The target is a bacterial YCII-related domain-containing protein: MPTYFAVRRVRGPAWIATAPMRDQALWAEHAAFMNTLAAEGFVLLGGPLGTGEEVLLVIDAASEDIIRARLAADPWTDTRLLVIKSVQPWTVLLEGRAGPQDPHK

The starting nanobody, numbered sequentially along its chain, is: QLQLVESGGGLVQAGGSLRLSCTASGSTFQMGWFRQGPGKEREFVASIVTDSGKTYYVDSVKGRFTISRDNAKNTLYLQMNSLKSEDTAVYYCAAVGDDPYSGYAHWGKGTRVTVSS

This is the structural model for those sequences.
């Protein structure tokens, strides 16, 4: 049974509030790391919520511990540019998209 | 327009080795290898960040496969050692272009690897 998690990250204390994402430290290293997680199918969806101060990741993983361990390797975790706010199991009951159903989209 | 051309696929016995190559026609932020086995979805194998050389591997190939890049030739390699029948797949070269947030938007046509027992 696939397990989805809703993972929320917020800006950490090292985030420079007056600079866009691309100007934060280690931006390229962070982007390459996240591209790899998406390529692996670990991160199914990701992006900013609302005003962009918080990001949501939809993750296909077996447990919260695995998610925290994988995200610890993100350069932005170690440098405290992003901080995990919550890791919550998420049961998808409705998919309203046309076409074939894919639980990993 | 970024083009990727793979080569080096073929038939090899289990336990053998093979090296795949992929030549890119332009600049990349990140390059990688993906594979699709018979009746399976395409899966990530390995990637390398163009400037830093940082590498990533799926667990099933760690210690057996090595990704590398020749900057002068703009060529990506995958050295595959200790091959197993489950490594049989079409191997695709893919790249993240100049915009790191575009993801893997550029794909080669693939090269077939068959591992016989």

Nothing here has been measured; all structures and outcomes are computed predictions.

Would I regret ordering the nanobody with phenylalanine 29 to threonine and tyrosine 104 to valine?

Prediction: Probably; modelled binding gets far worse. In the starting design, Phe29 in the first binding loop (CDR1) lies against the target's helical Ala28, Ala31 and Ala32, while Tyr104 in the third (CDR3) meets target Ala39. The variant cannot be placed reliably. Smaller side chains may cover these alanines poorly, though neither substitution is isolated. The start remains the working design.

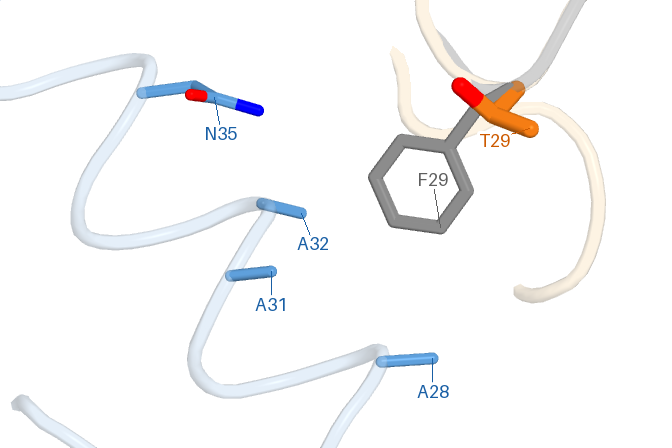
Phenylalanine 29 (gray) to threonine (orange), overlaid on the earlier pose, with target Ala28, Ala31, Ala32 and Asn35 (blue). Each close-up shows one of several predicted models, with close polar atoms joined by dashes; a bond that most other predictions lack is treated as absent in the text.

Is tyrosine 56 to asparagine, together with tyrosine 101 to phenylalanine, favourable for binding?

Prediction: No, it is computed to be unfavourable. Binder Tyr56, beside CDR2, rests on target Phe33 and Thr36, and binder Tyr101 on target Met21 and Trp27. With no dependable structure for the variant, the cost could reflect the lost ring at 56, the lost hydroxyl at 101, or both.

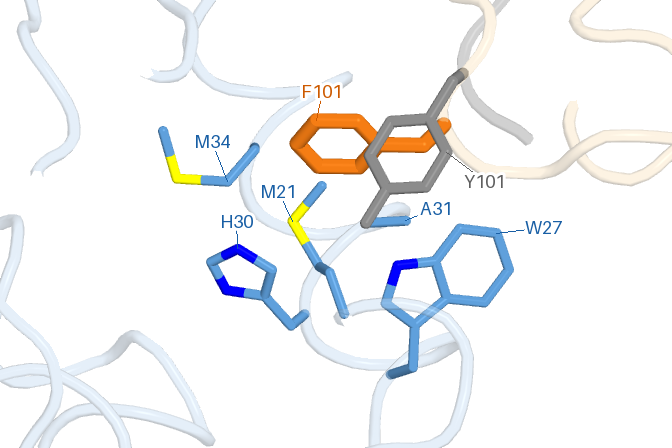
Tyrosine 101 to phenylalanine, with target Met21, Trp27 and His30.

Would the tyrosine 101 to tryptophan variant be preferred over the working design?

Prediction: No; predicted binding is about the same. The larger ring meets target Met21 and Trp27 just as tyrosine does, suggesting that either aromatic suits this hydrophobic patch. Tyr101 stays.

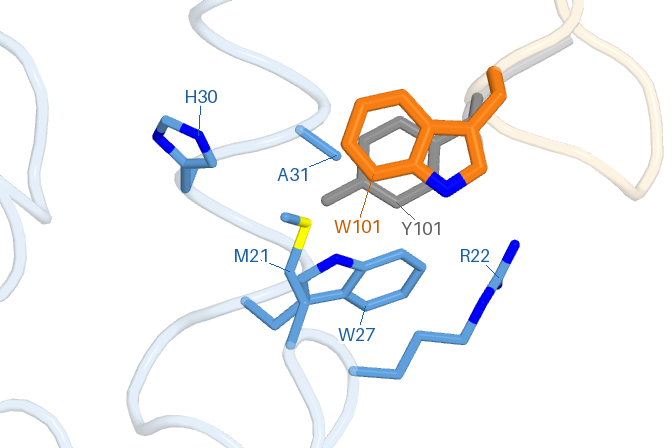
Tyrosine 101 to tryptophan, with target Met21, Arg22 and Trp27.

How should tyrosine 56 to phenylalanine plus proline 100 to leucine rank against the working design?

Prediction: Below it in modelled binding. Binder Pro100, in CDR3, touches target Trp27 and hydrogen-bonds through its backbone to target Asn35. Leucine adds bulk there, while position 56 loses its hydroxyl. The variant's placement is uncertain, and either change could be responsible.

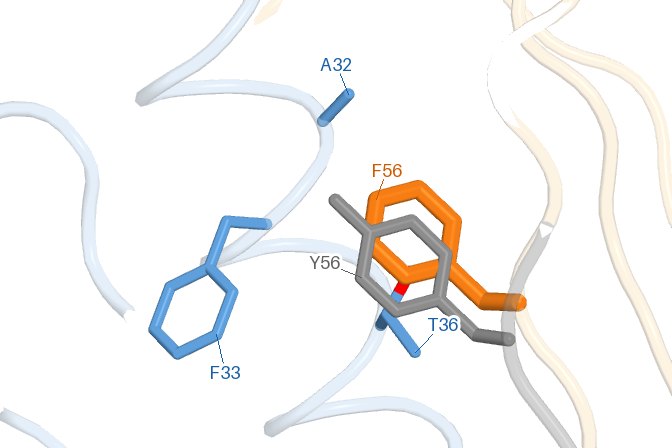
Tyrosine 56 to phenylalanine, with target Ala32, Phe33 and Thr36.

Proline 100 to glycine would impair recognition of the target. True?

Prediction: Not true; recognition is expected to improve. Glycine gives up the contact with target Trp27 but keeps the backbone hydrogen bond to target Asn35. Binder Val96 now meets that asparagine, and the backbone of binder Asp99 bonds to target Arg22, although binder Ser47 loses its bond to target Thr36. A more flexible loop may settle more comfortably. Gly100 enters the working design.

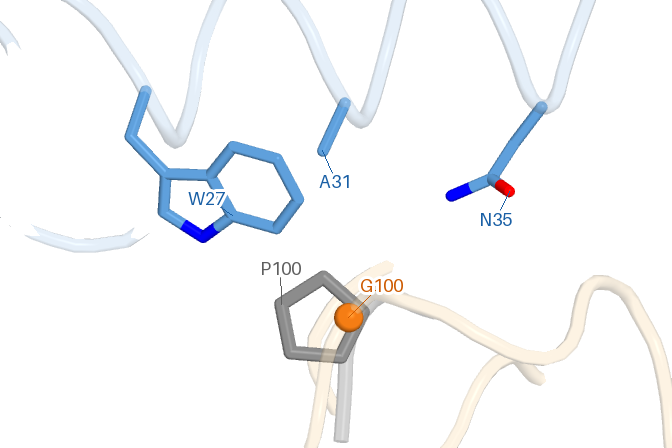
Proline 100 to glycine, with target Trp27, Ala31 and Asn35.

Would a variant with aspartate 98 to glutamate and alanine 105 to glutamine bind less well than the working design?

Prediction: No, it is predicted to bind better. Binder residue 98 only grazes target Arg22 before and after, and residue 105 makes no lasting contact in either form. The backbone of binder Gly103 gains a hydrogen bond to target Asn35, while binder Gln30 loses one to the backbone of target Ala32. The benefit may come indirectly through the shape of CDR3, and cannot be assigned to either substitution. Both are carried forward.

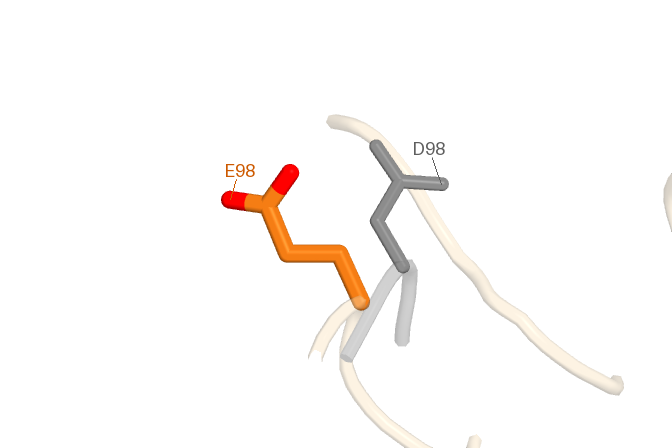
Aspartate 98 to glutamate, with no target residue near enough to draw.

Would I regret ordering glutamine 30 to glutamate with aspartate 99 to asparagine?

Prediction: Probably; computed binding is far worse, and no reliable complex emerges. Binder Gln30, in CDR1, sits against target Ala32 and hydrogen-bonds to target Asn35 and Thr36. Binder Asp99 bonds to target Arg22 through its backbone, which asparagine could also do. That points towards position 30, but this pair cannot settle the matter.

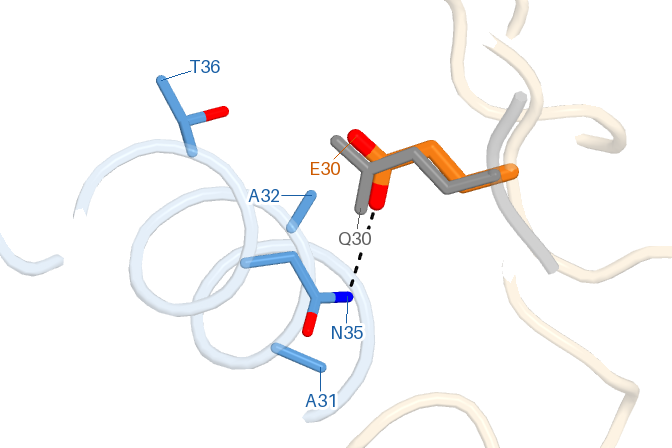
Glutamine 30 to glutamate, with target Ala32, Asn35 and Thr36.

Could you say whether phenylalanine 29 to serine is a favourable change?

Prediction: It is strongly unfavourable for modelled binding. Serine makes no persistent contact where the ring covered target Ala28, Ala31 and Ala32. Binder Tyr104 also loses contact with target Asn35, and renewed contacts from binder Gln30 and Val49 to target Ala32 do not compensate. This alanine-rich helix face appears to need a broad nonpolar partner.

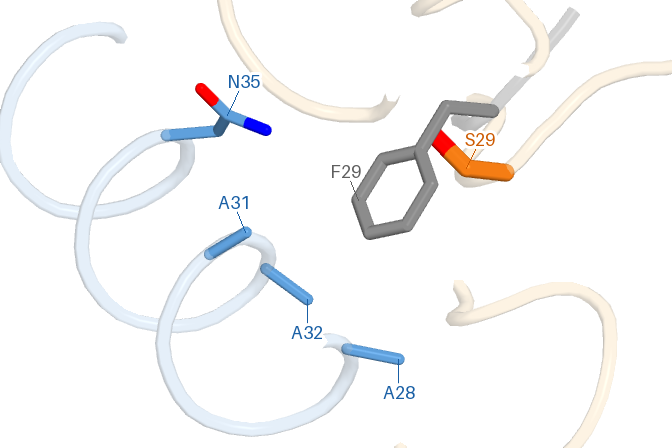
Phenylalanine 29 to serine, with target Ala28, Ala31 and Ala32.

Would tyrosine 101 to valine be preferred over the working design?

Prediction: No, the working design is expected to bind better. Valine still touches target Trp27 but no longer reaches Met21, and binder Gly103 loses its backbone bond to target Asn35. Since tryptophan is tolerated here, the reach of a large ring probably matters beyond simple hydrophobicity.

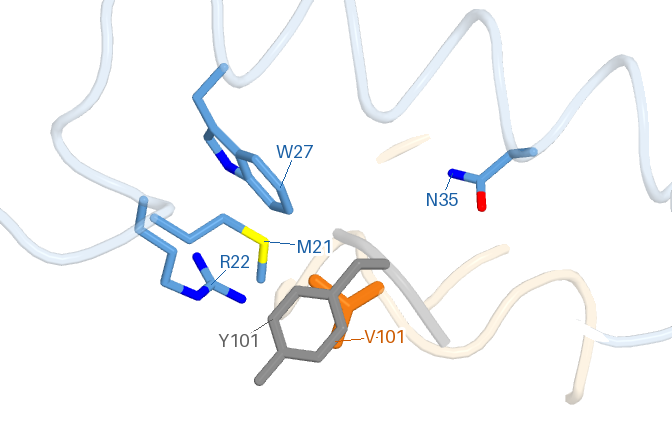
Tyrosine 101 to valine, with target Met21, Trp27 and Asn35.

How should glutamine 30 to glutamate, on its own, rank against the working design?

Prediction: Far below it in predicted binding, with no trustworthy placement. This substitution is therefore damaging even without a change at 99. Glutamate has nearly the shape of glutamine, but it is charged and lacks the amide's hydrogen-bond donor, which probably makes it a poor partner for target Asn35 and Thr36.

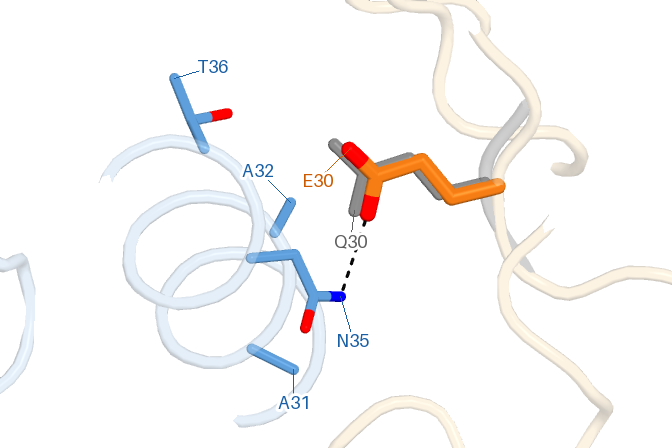
Glutamine 30 to glutamate, with target Ala31, Ala32, Asn35 and Thr36.

Glutamate 98 to glutamine would impair recognition. True?

Prediction: Not true; computed recognition stays about steady. Either side chain merely brushes target Arg22, so the negative charge seems to contribute little. Binder Gln30 regains its bond to the backbone of target Ala32 without a clear benefit, and Glu98 stays.

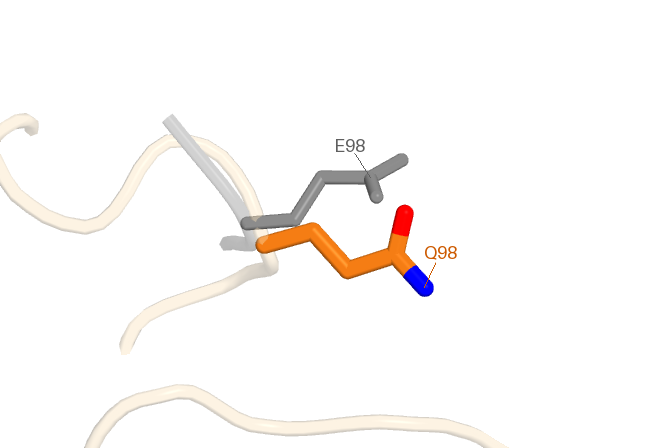
Glutamate 98 to glutamine, with no target residue near enough to draw.

Would a variant with phenylalanine 29 to tyrosine and glycine 100 to valine bind less well than the working design?

Prediction: Yes, it is modelled to bind far less well, and its position on the target is unresolved. A hydroxyl at 29 may sit poorly against the target's alanines, or branched valine may restrict the backbone that bonds to target Asn35. The two effects cannot be separated.

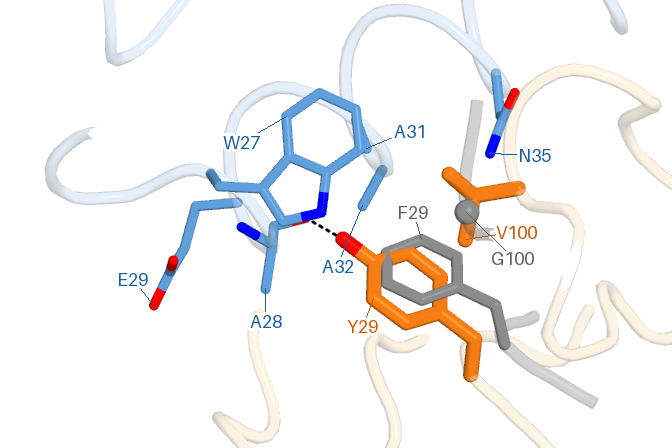
Phenylalanine 29 to tyrosine and glycine 100 to valine, with target Trp27, Ala28, Ala31, Ala32 and Asn35.

Is tyrosine 56 to histidine something I would regret ordering?

Prediction: Not really; predicted binding is essentially unchanged. Histidine keeps the contact with target Thr36 and adds a hydrogen bond to target Glu40. Binder Gln30 recovers its bond to target Ala32, while binder Phe44 loses contact with target Thr36. Gains and losses may cancel, and the working design keeps Tyr56.

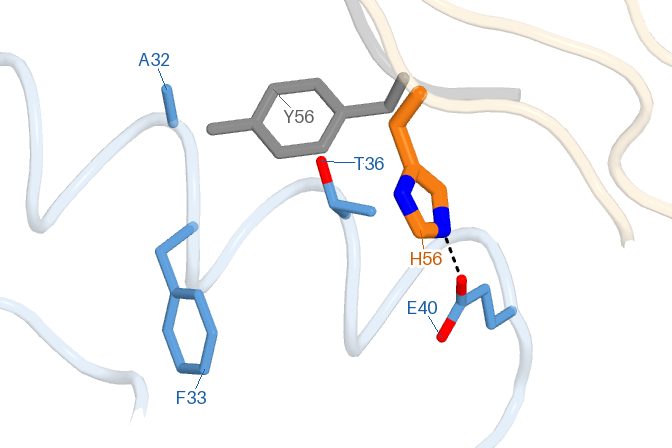
Tyrosine 56 to histidine, with target Phe33, Thr36 and Glu40.

Is glutamine 30 to histidine favourable for binding?

Prediction: No, it is computed to be highly unfavourable, and yields no dependable complex. Histidine can form hydrogen bonds, but its rigid ring probably cannot reproduce glutamine's links to target Asn35 and Thr36. Taken with the glutamate result, this suggests that both the chemistry and the geometry of the amide matter.

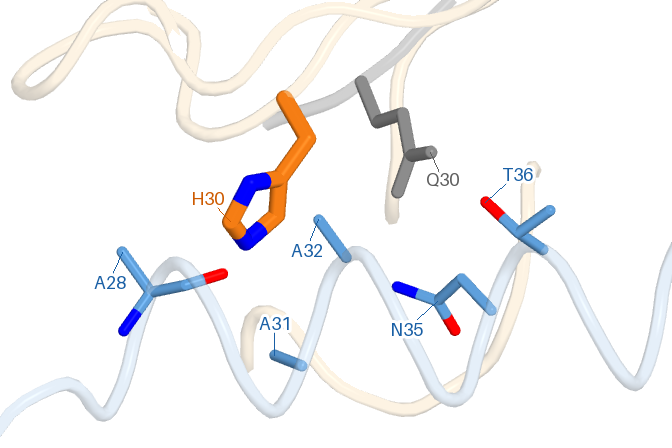
Glutamine 30 to histidine, with target Ala32, Asn35 and Thr36.

Would serine 102 to threonine be preferred over the working design?

Prediction: Yes, it is expected to bind better. Serine at this CDR3 position has no lasting target contact, and threonine only skims target Asn35. Elsewhere, binder Phe29 gains contact with target Trp27, and binder Gln30 again bonds to the backbone of target Ala32. The added methyl group may steady the loop and so help other residues fit. Thr102 joins the working design.

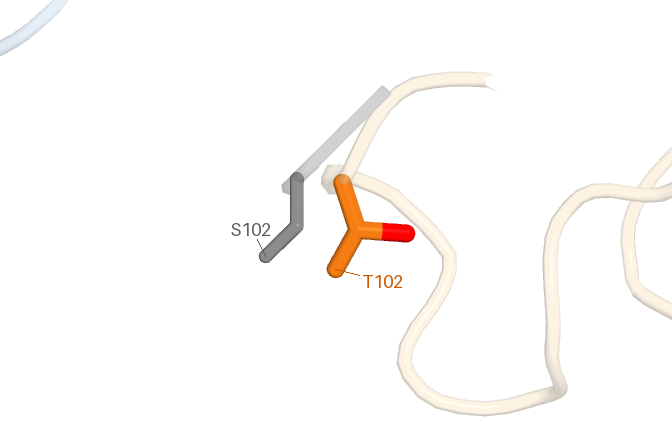
Serine 102 to threonine, with no target residue near enough to draw.

How should tyrosine 56 to leucine rank against the working design?

Prediction: Far below it in modelled binding. Leucine still rests on target Thr36, and the only loss is between binder Phe44 and target Ala39, so the contacts do not explain a drop this large. Because histidine is tolerated, a flat ring with a polar group may matter here.

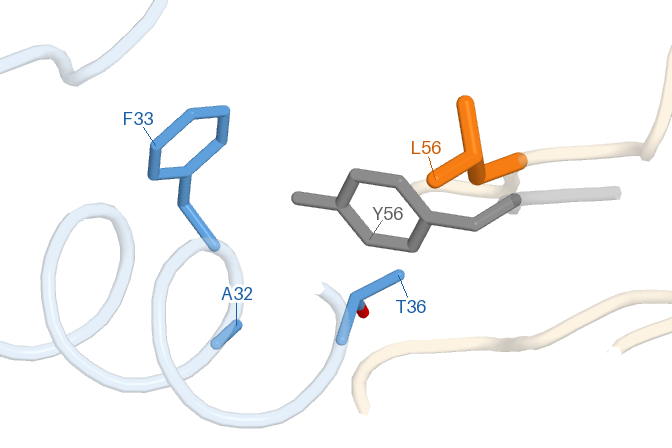
Tyrosine 56 to leucine, with target Ala32, Phe33 and Thr36.

The best design overall combines proline 100 to glycine, aspartate 98 to glutamate, alanine 105 to glutamine and serine 102 to threonine. Its interface is confidently modelled, and it is predicted to bind far better than the start. Its sequence is: QLQLVESGGGLVQAGGSLRLSCTASGSTFQMGWFRQGPGKEREFVASIVTDSGKTYYVDSVKGRFTISRDNAKNTLYLQMNSLKSEDTAVYYCAAVGEDGYTGYQHWGKGTRVTVSS

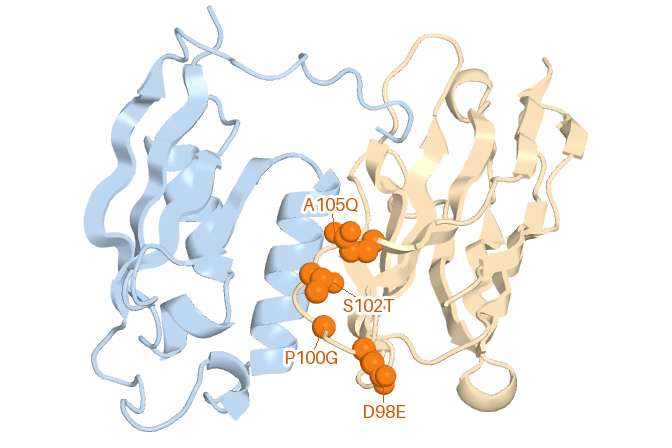
The final complex, with the target pale blue, the binder pale orange and side chains that differ from the start as orange spheres.

The predictions favour a binder that covers the target's helical surface with nonpolar side chains while hydrogen-bonding to target Asn35 and Thr36. Binder Phe29 covers target Trp27, Ala28, Ala31 and Ala32, and the neutral amide of binder Gln30 supplies the hydrogen bonds. Position 101 suits a large aromatic against target Met21 and Trp27; in the final design its tyrosine also meets target Ala31 and Met34 and bonds to target His30. Position 56 suits tyrosine or histidine against target Thr36. Binder Phe34, Phe44 and Tyr104 gather around target Ala39, though none is tested alone.

The predicted gains all come from CDR3, where glycine at 100, threonine at 102 and the pairing of Glu98 with Gln105 seem to help the loop present its backbone to target Arg22 and Asn35. The predictions argue against a small polar residue at binder position 29, glutamate or histidine at 30, leucine at 56 and valine at 101. Leucine and valine at 100 also warrant caution, although each appears only alongside another substitution.